The target is 3-isopropylmalate dehydratase, or possibly one domain of it: MKITDLNGQQIEVTDLTAALEQAKYFKDCHHAPPDPVADKRQQAYWTDIYNKLIVLQSKPVDKRNNKQ

The starting binder is a 126-residue nanobody: DVQLVESGGGLVQAGGSLRVSCAASGRPLSRYNVGWFRQAPGKEREFVAAIRRDRGSTYYADSVKGRFTISRDSAKNTVYLQMNSLKPEDTAVYYCAANPIPYLKGVRSEELYFYWGQGTQVTVSS

Structure prediction before any mutation:
């Protein structure tokens, strides 16, 4: 499955649950050494990624219930 | 934290070759996707090349395909960018960057990278 990022680049998602957890973490990360302008850009980027992953999580792949 | 230091920049004539290096300390580079970006004066920073951590797949900007080669030497904890057939348009500060994320396979957007070196200047004279 794939998403398109804020820069128009295609990003393959290989584990949606894990990618969501990592995007949730990164949307609040800060640069070291401190760079508030870069922080804002990166936080906006990862917030957008997170929101797109949420949309992917809610999309049906197969609505038929394949009970294990 | 990983710390990255670029080296190997310099002045070279058009058509020439140069190899820049990205040496890491603190953590093994094998745990990171590593990318090279460049910024010419008055221009936005742009993607050049990347090597992924998992299987070492390589990616290049169209403007450098066939001329540049990215590689990794895990024993030296270093990533290289071999630059051949250099053009004046390749003149820029070259930055090494690292991204620890395994489940998102993007390499081209600079916002994917959290650790950056200070850059090394490459100047290609005509």

The site combines a target strand, around I11 and E12, and its neighbouring loops with helices that carry the aromatic residues F26, Y45 and W46. The nanobody reaches it through its third binding loop, CDR3, laying hydrophobic side chains against those rings and pairing its backbone with the target's E12 and T14. Every structure and effect on binding here is a computed estimate, presumably sensible but never measured.

Numbering is sequential along each chain, with no antibody scheme. Substitutions are always in the nanobody, as are all residues numbered 100 or above; other residues are the target's unless stated.

The first step, Y103L, is predicted to bind worse than the start. Y103 lies across the target's D15, A18, A19 and Q22 while its backbone pairs with T14. With leucine, the nanobody cannot be placed reliably. A flat ring may suit this alanine-rich surface better than a branched side chain, and the tyrosine stays.

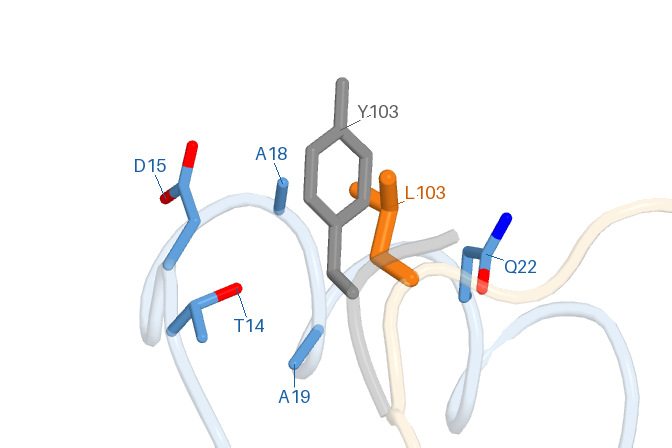
Y103L beside target T14, D15, A18, A19 and Q22, with the old side chain in gray, the new one in orange and the target's residues in blue. These views use one predicted model apiece and draw its polar contacts as dashes; the discussion ignores those that don't recur across predictions.

With I101R, the modelled interface deteriorates. Isoleucine rests against F26 and W46, whereas arginine gives up both for a backbone hydrogen bond to Q22, and several nearby contacts disappear. A long, charged side chain seems a poor cover for this aromatic patch, so the start remains the best design so far.

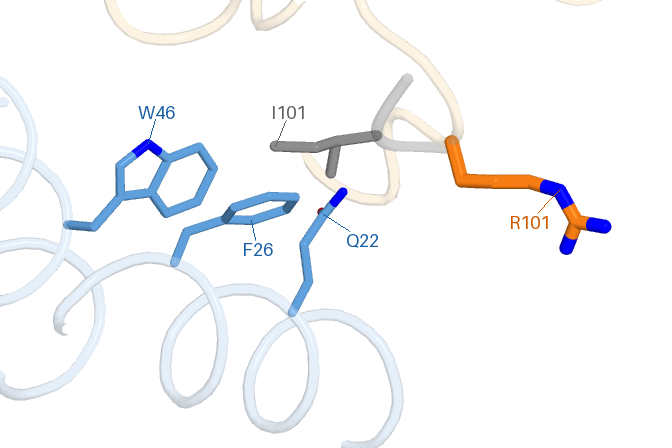
I101R with target Q22, F26 and W46.

R108L/E111K is expected to hurt badly and is dropped. R108 leans on Q9, while E111 forms a salt bridge with R41, a hydrogen bond to N7 and backbone hydrogen bonds to Q42 and W46. The variant has no dependable bound structure. Putting a positive charge beside R41 is a plausible cause, though the substitutions are not tested separately here.

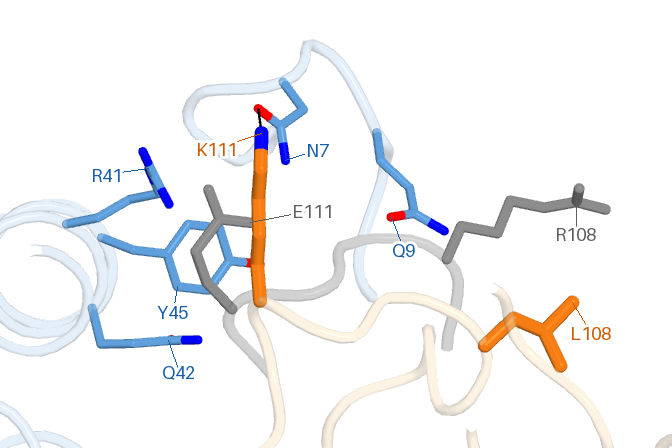
R108L/E111K with target N7, Q9, R41, Q42 and Y45.

P100D/L104N/F114Q is predicted to bind far worse. P100 only grazes F26, but L104 nestles among I11, V13, A19 and W46, and F114 meets F26, C29, Q42 and W46. With all three turned polar, no convincing complex emerges. Lost hydrophobic packing could explain this, and the trio is discarded.

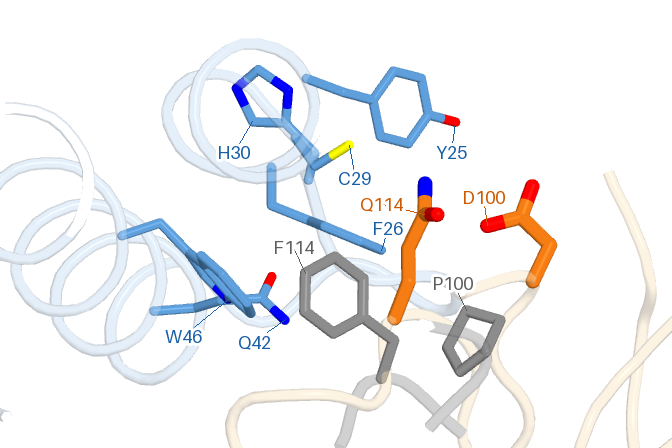
P100D and F114Q with target Y25, F26, C29, H30, Q42 and W46.

With P100D alone, the modelled interface improves, giving a new best design so far. Aspartate brushes Q22 where proline brushed F26, while Y113 loses its backbone hydrogen bond to Q42 and F114 leaves C29. These contacts do not explain the gain. The result does suggest that the previous step's trouble lies with L104N, F114Q or their combination.

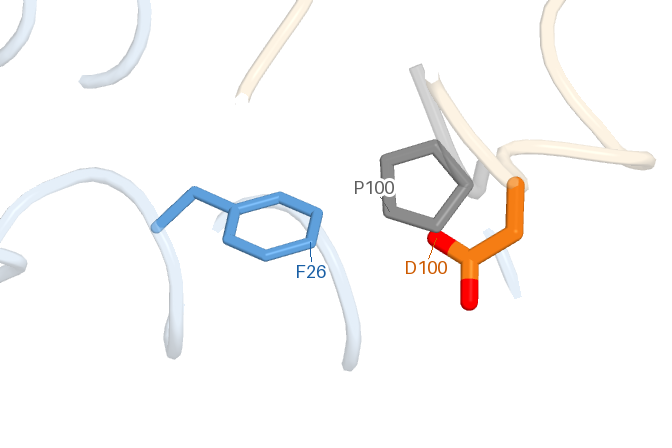
P100D beside target F26.

Next comes L112D, which is expected to hurt severely. Leucine sits against Y45 and W46, and with aspartate the binding arrangement becomes uncertain. Burying a carboxylate against aromatic rings strips away its water without supplying a counter-charge, which probably accounts for the loss. L112 is retained.

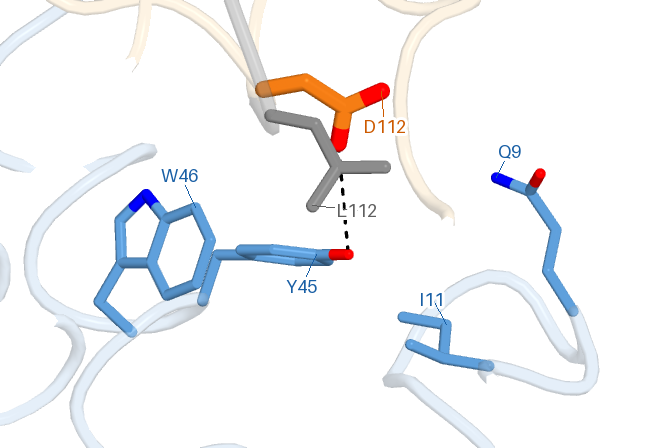
L112D with target Q9, I11, Y45 and W46.

Under K105N/R108K/S109R, the modelled interface deteriorates sharply, and none of the three is kept. K105 pairs its backbone with E12, R108 contacts Q9, and S109 hydrogen-bonds to D5 and N7 beside Y45. The variant finds no trustworthy placement. Arginine may be too large for the serine's niche, even with acidic D5 nearby, but the other substitutions could contribute.

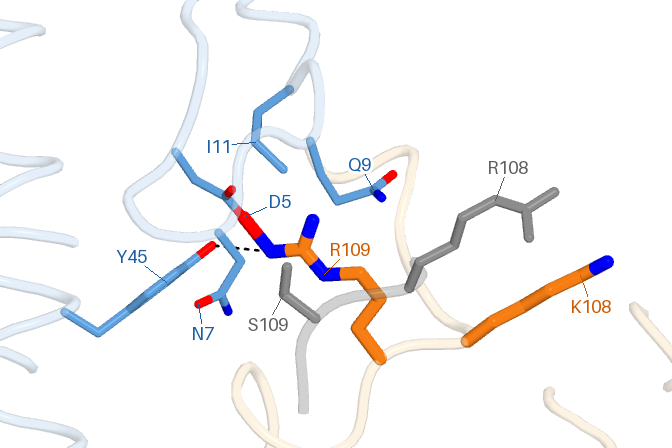
R108K and S109R with target D5, N7, Q9, I11 and Y45.

I101V/G106R is predicted to bind much worse and is set aside. Valine shortens the side chain covering F26 and W46, while arginine adds bulk where glycine just skims I11. Either reduced packing or crowding could be responsible, and there is no reliable complex to decide between them.

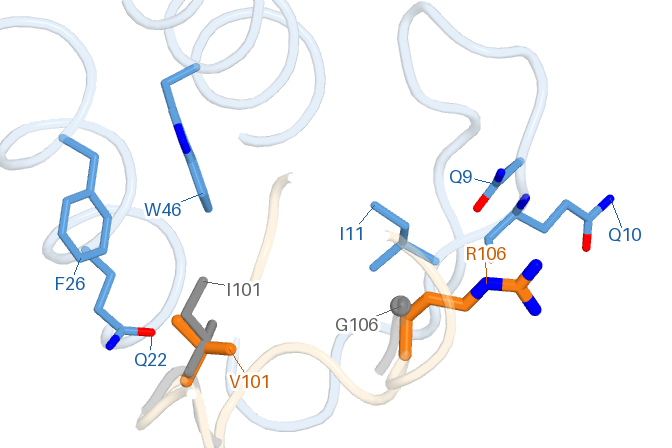
I101V/G106R with target Q9, Q10, I11, Q22, F26 and W46.

G56D/F114Q is expected to help, and both substitutions are carried forward. Nanobody position 56, in CDR2, makes no lasting target contact before or after. Q114 still rests on F26 but lacks phenylalanine's contact with W46, so the contacts offer no clear reason for the gain. Since this design accommodates both P100D and F114Q, L104N becomes the main suspect in the earlier trio.

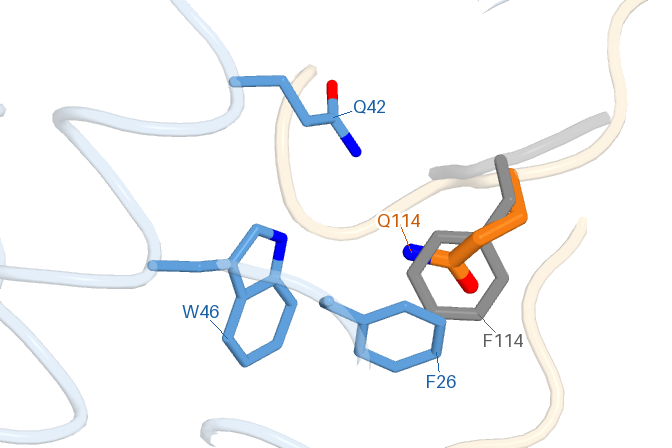
F114Q with target F26, Q42 and W46.

With R31L/P102K/Y103H, the modelled interface improves, and this becomes the best design so far. Nanobody position 31, in CDR1, stays off the target, and position 102 only skirts T14 and Q22 as either residue. Histidine keeps the backbone pairing with T14 and the packing on D15 and A18, lets go of A19, and adds a hydrogen bond to T14. L104 also reaches L53. A compact ring that can hydrogen-bond may suit this spot, although histidine cannot be given the credit alone.

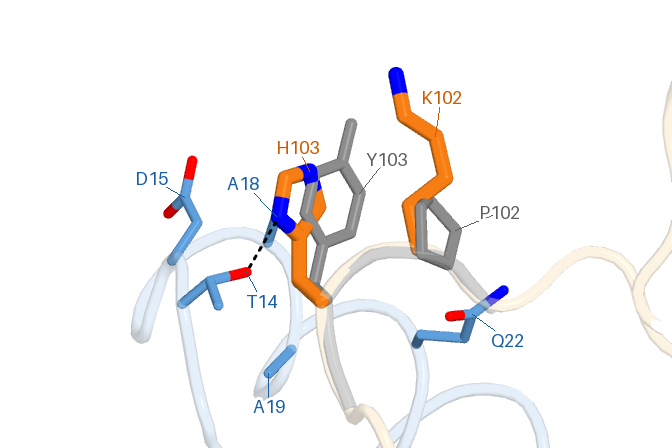
P102K and Y103H with target T14, D15, A18, A19 and Q22.

E110W/E111M is predicted to bind far worse and is rejected. In the best design so far, it is E110 that forms the salt bridge with R41, and tryptophan merely lies against that arginine. Methionine preserves E111's packing on R41 and Y45 but loses its hydrogen bonds to N7, Q42 and W46. Filling this space apparently cannot make up for the missing charge and polar bonds.

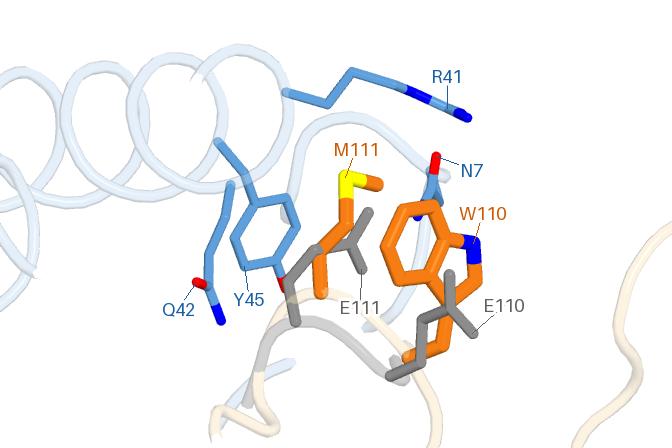
E110W/E111M with target N7, R41, Q42 and Y45.

R108F is expected to hurt, so arginine stays. Both side chains lie against Q9, but the rest of the loop's contacts shift. K102 and H103 gain backbone hydrogen bonds to Q22, while I101 leaves Q22, L104 leaves L53 and H103 loses its added bond to T14. Phenylalanine may seat the loop less favorably.

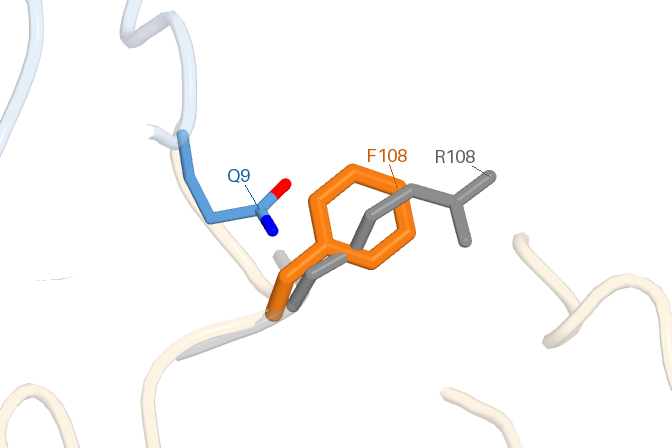
R108F beside target Q9.

With E111L/Q114L, the modelled interface deteriorates greatly, and the pair is not kept. Leucine's side chain cannot hydrogen-bond in the polar site around N7 that E111 occupies, while Q114L alters the contact with F26. No well-defined complex results. Losing the glutamate is the likelier cause, in keeping with the earlier combinations that replace it.

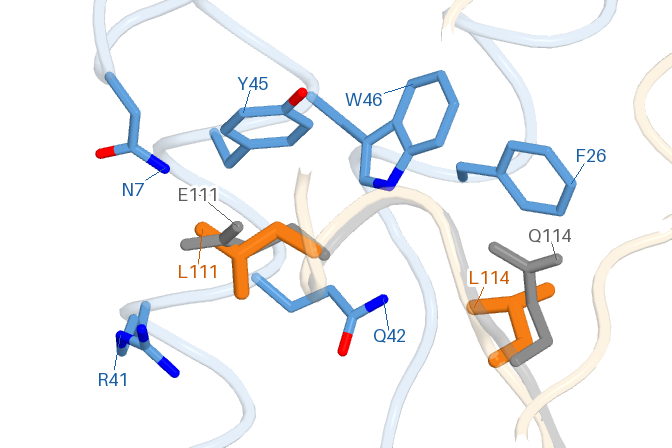
E111L/Q114L with target N7, F26, R41, Q42, Y45 and W46.

H103Y/E111D is predicted to bind much worse. Tyrosine spreads onto A19 and Q22 again. Aspartate keeps the bonds to N7 and W46 and forms a salt bridge with R41, but the backbone hydrogen bond to Q42 goes, as does E110's salt bridge. Glutamate's reach may therefore matter as well as its charge, though removing the histidine clouds that reading. Neither substitution is adopted.

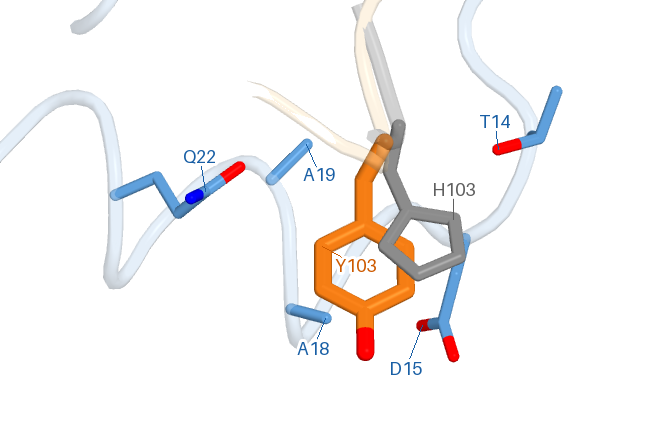
H103Y with target T14, D15, A18, A19 and Q22.

After Q114I, the modelled interface deteriorates, and glutamine is retained. Isoleucine touches F26 just as glutamine does, and H103 picks up A19, so the contacts leave the loss unexplained. A greasier side chain is not automatically a better neighbour for an aromatic ring.

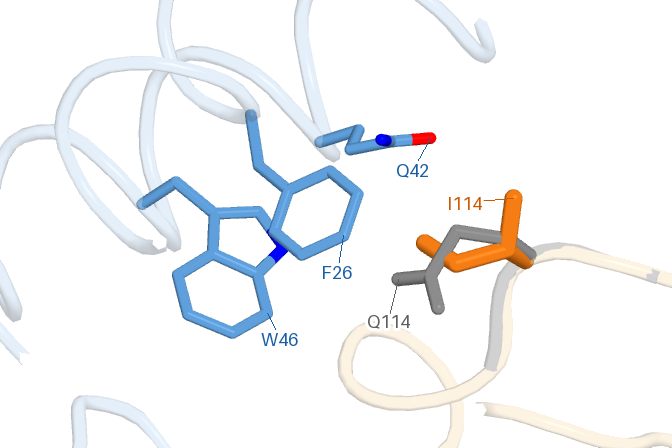
Q114I with target F26, Q42 and W46.

G106M is expected to hurt a great deal. Glycine hardly meets I11, yet with methionine the nanobody has no credible position on the target. Together with the earlier pair containing G106R, this suggests that the loop needs either glycine's small size or its unusual backbone freedom. G106 stays.

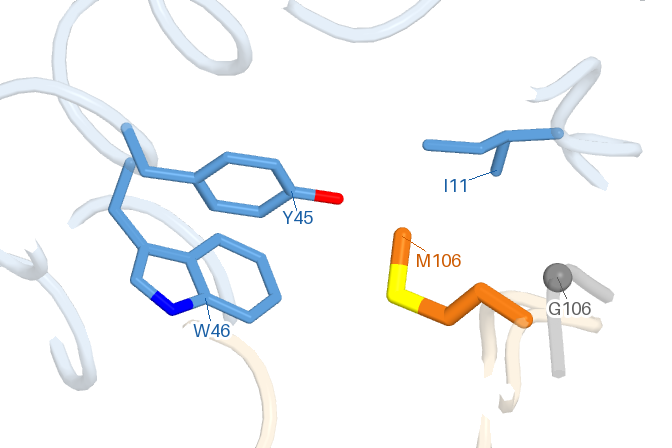
G106M with target I11, Y45 and W46.

R108N is predicted to bind worse and is left out. Asparagine keeps the packing on Q9 and even adds a hydrogen bond to it, so the contacts do not account for the result. As phenylalanine also falls short here, arginine's length or charge may be what counts.

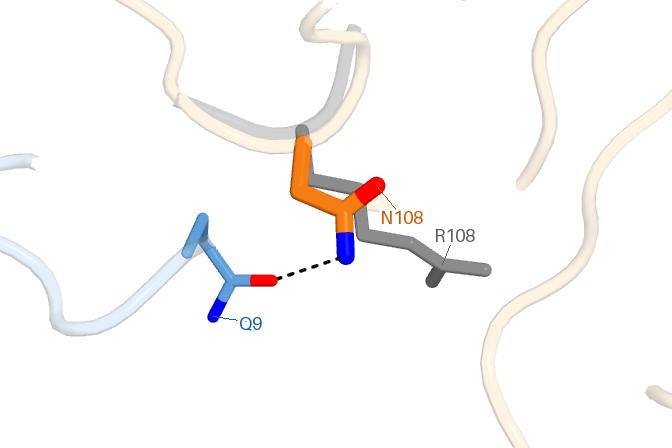
R108N beside target Q9.

The best design overall is R31L/G56D/P100D/P102K/Y103H/F114Q. It is predicted to bind far better than the start, with moderate confidence in the modelled interface.

Its sequence is: DVQLVESGGGLVQAGGSLRVSCAASGRPLSLYNVGWFRQAPGKEREFVAAIRRDRDSTYYADSVKGRFTISRDSAKNTVYLQMNSLKPEDTAVYYCAANDIKHLKGVRSEELYQYWGQGTQVTVSS

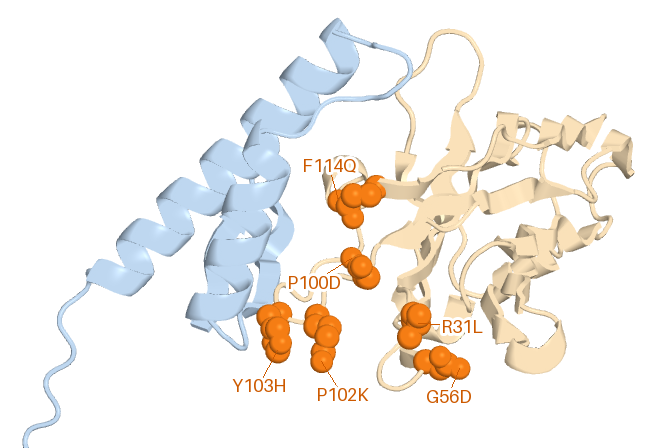
The whole final complex, with the target in pale blue, the nanobody in pale orange and the side chains that differ from the start as orange spheres.

For this target, the predictions favor a CDR3 with a hydrophobic core: I101 on F26 and W46, L104 among I11, A19, W46 and L53, and L112 on Y45 and W46. Beside that core, the backbones of positions 103 and 105 pair with T14 and E12. A ring appears to suit 103, which is histidine in the best design. The polar side is held by a small S109 bonding to D5 and N7, E110 facing R41, and E111 reaching N7, Q42 and W46, though these three, like L104, are only ever changed in combination.

At the edges, the predictions prefer aspartate to proline at 100, arginine to phenylalanine or asparagine at 108, and glutamine to isoleucine at 114. They argue against putting charged or polar side chains in the core, adding bulk at G106 or replacing E111, and against assuming that an extra contact makes a better design.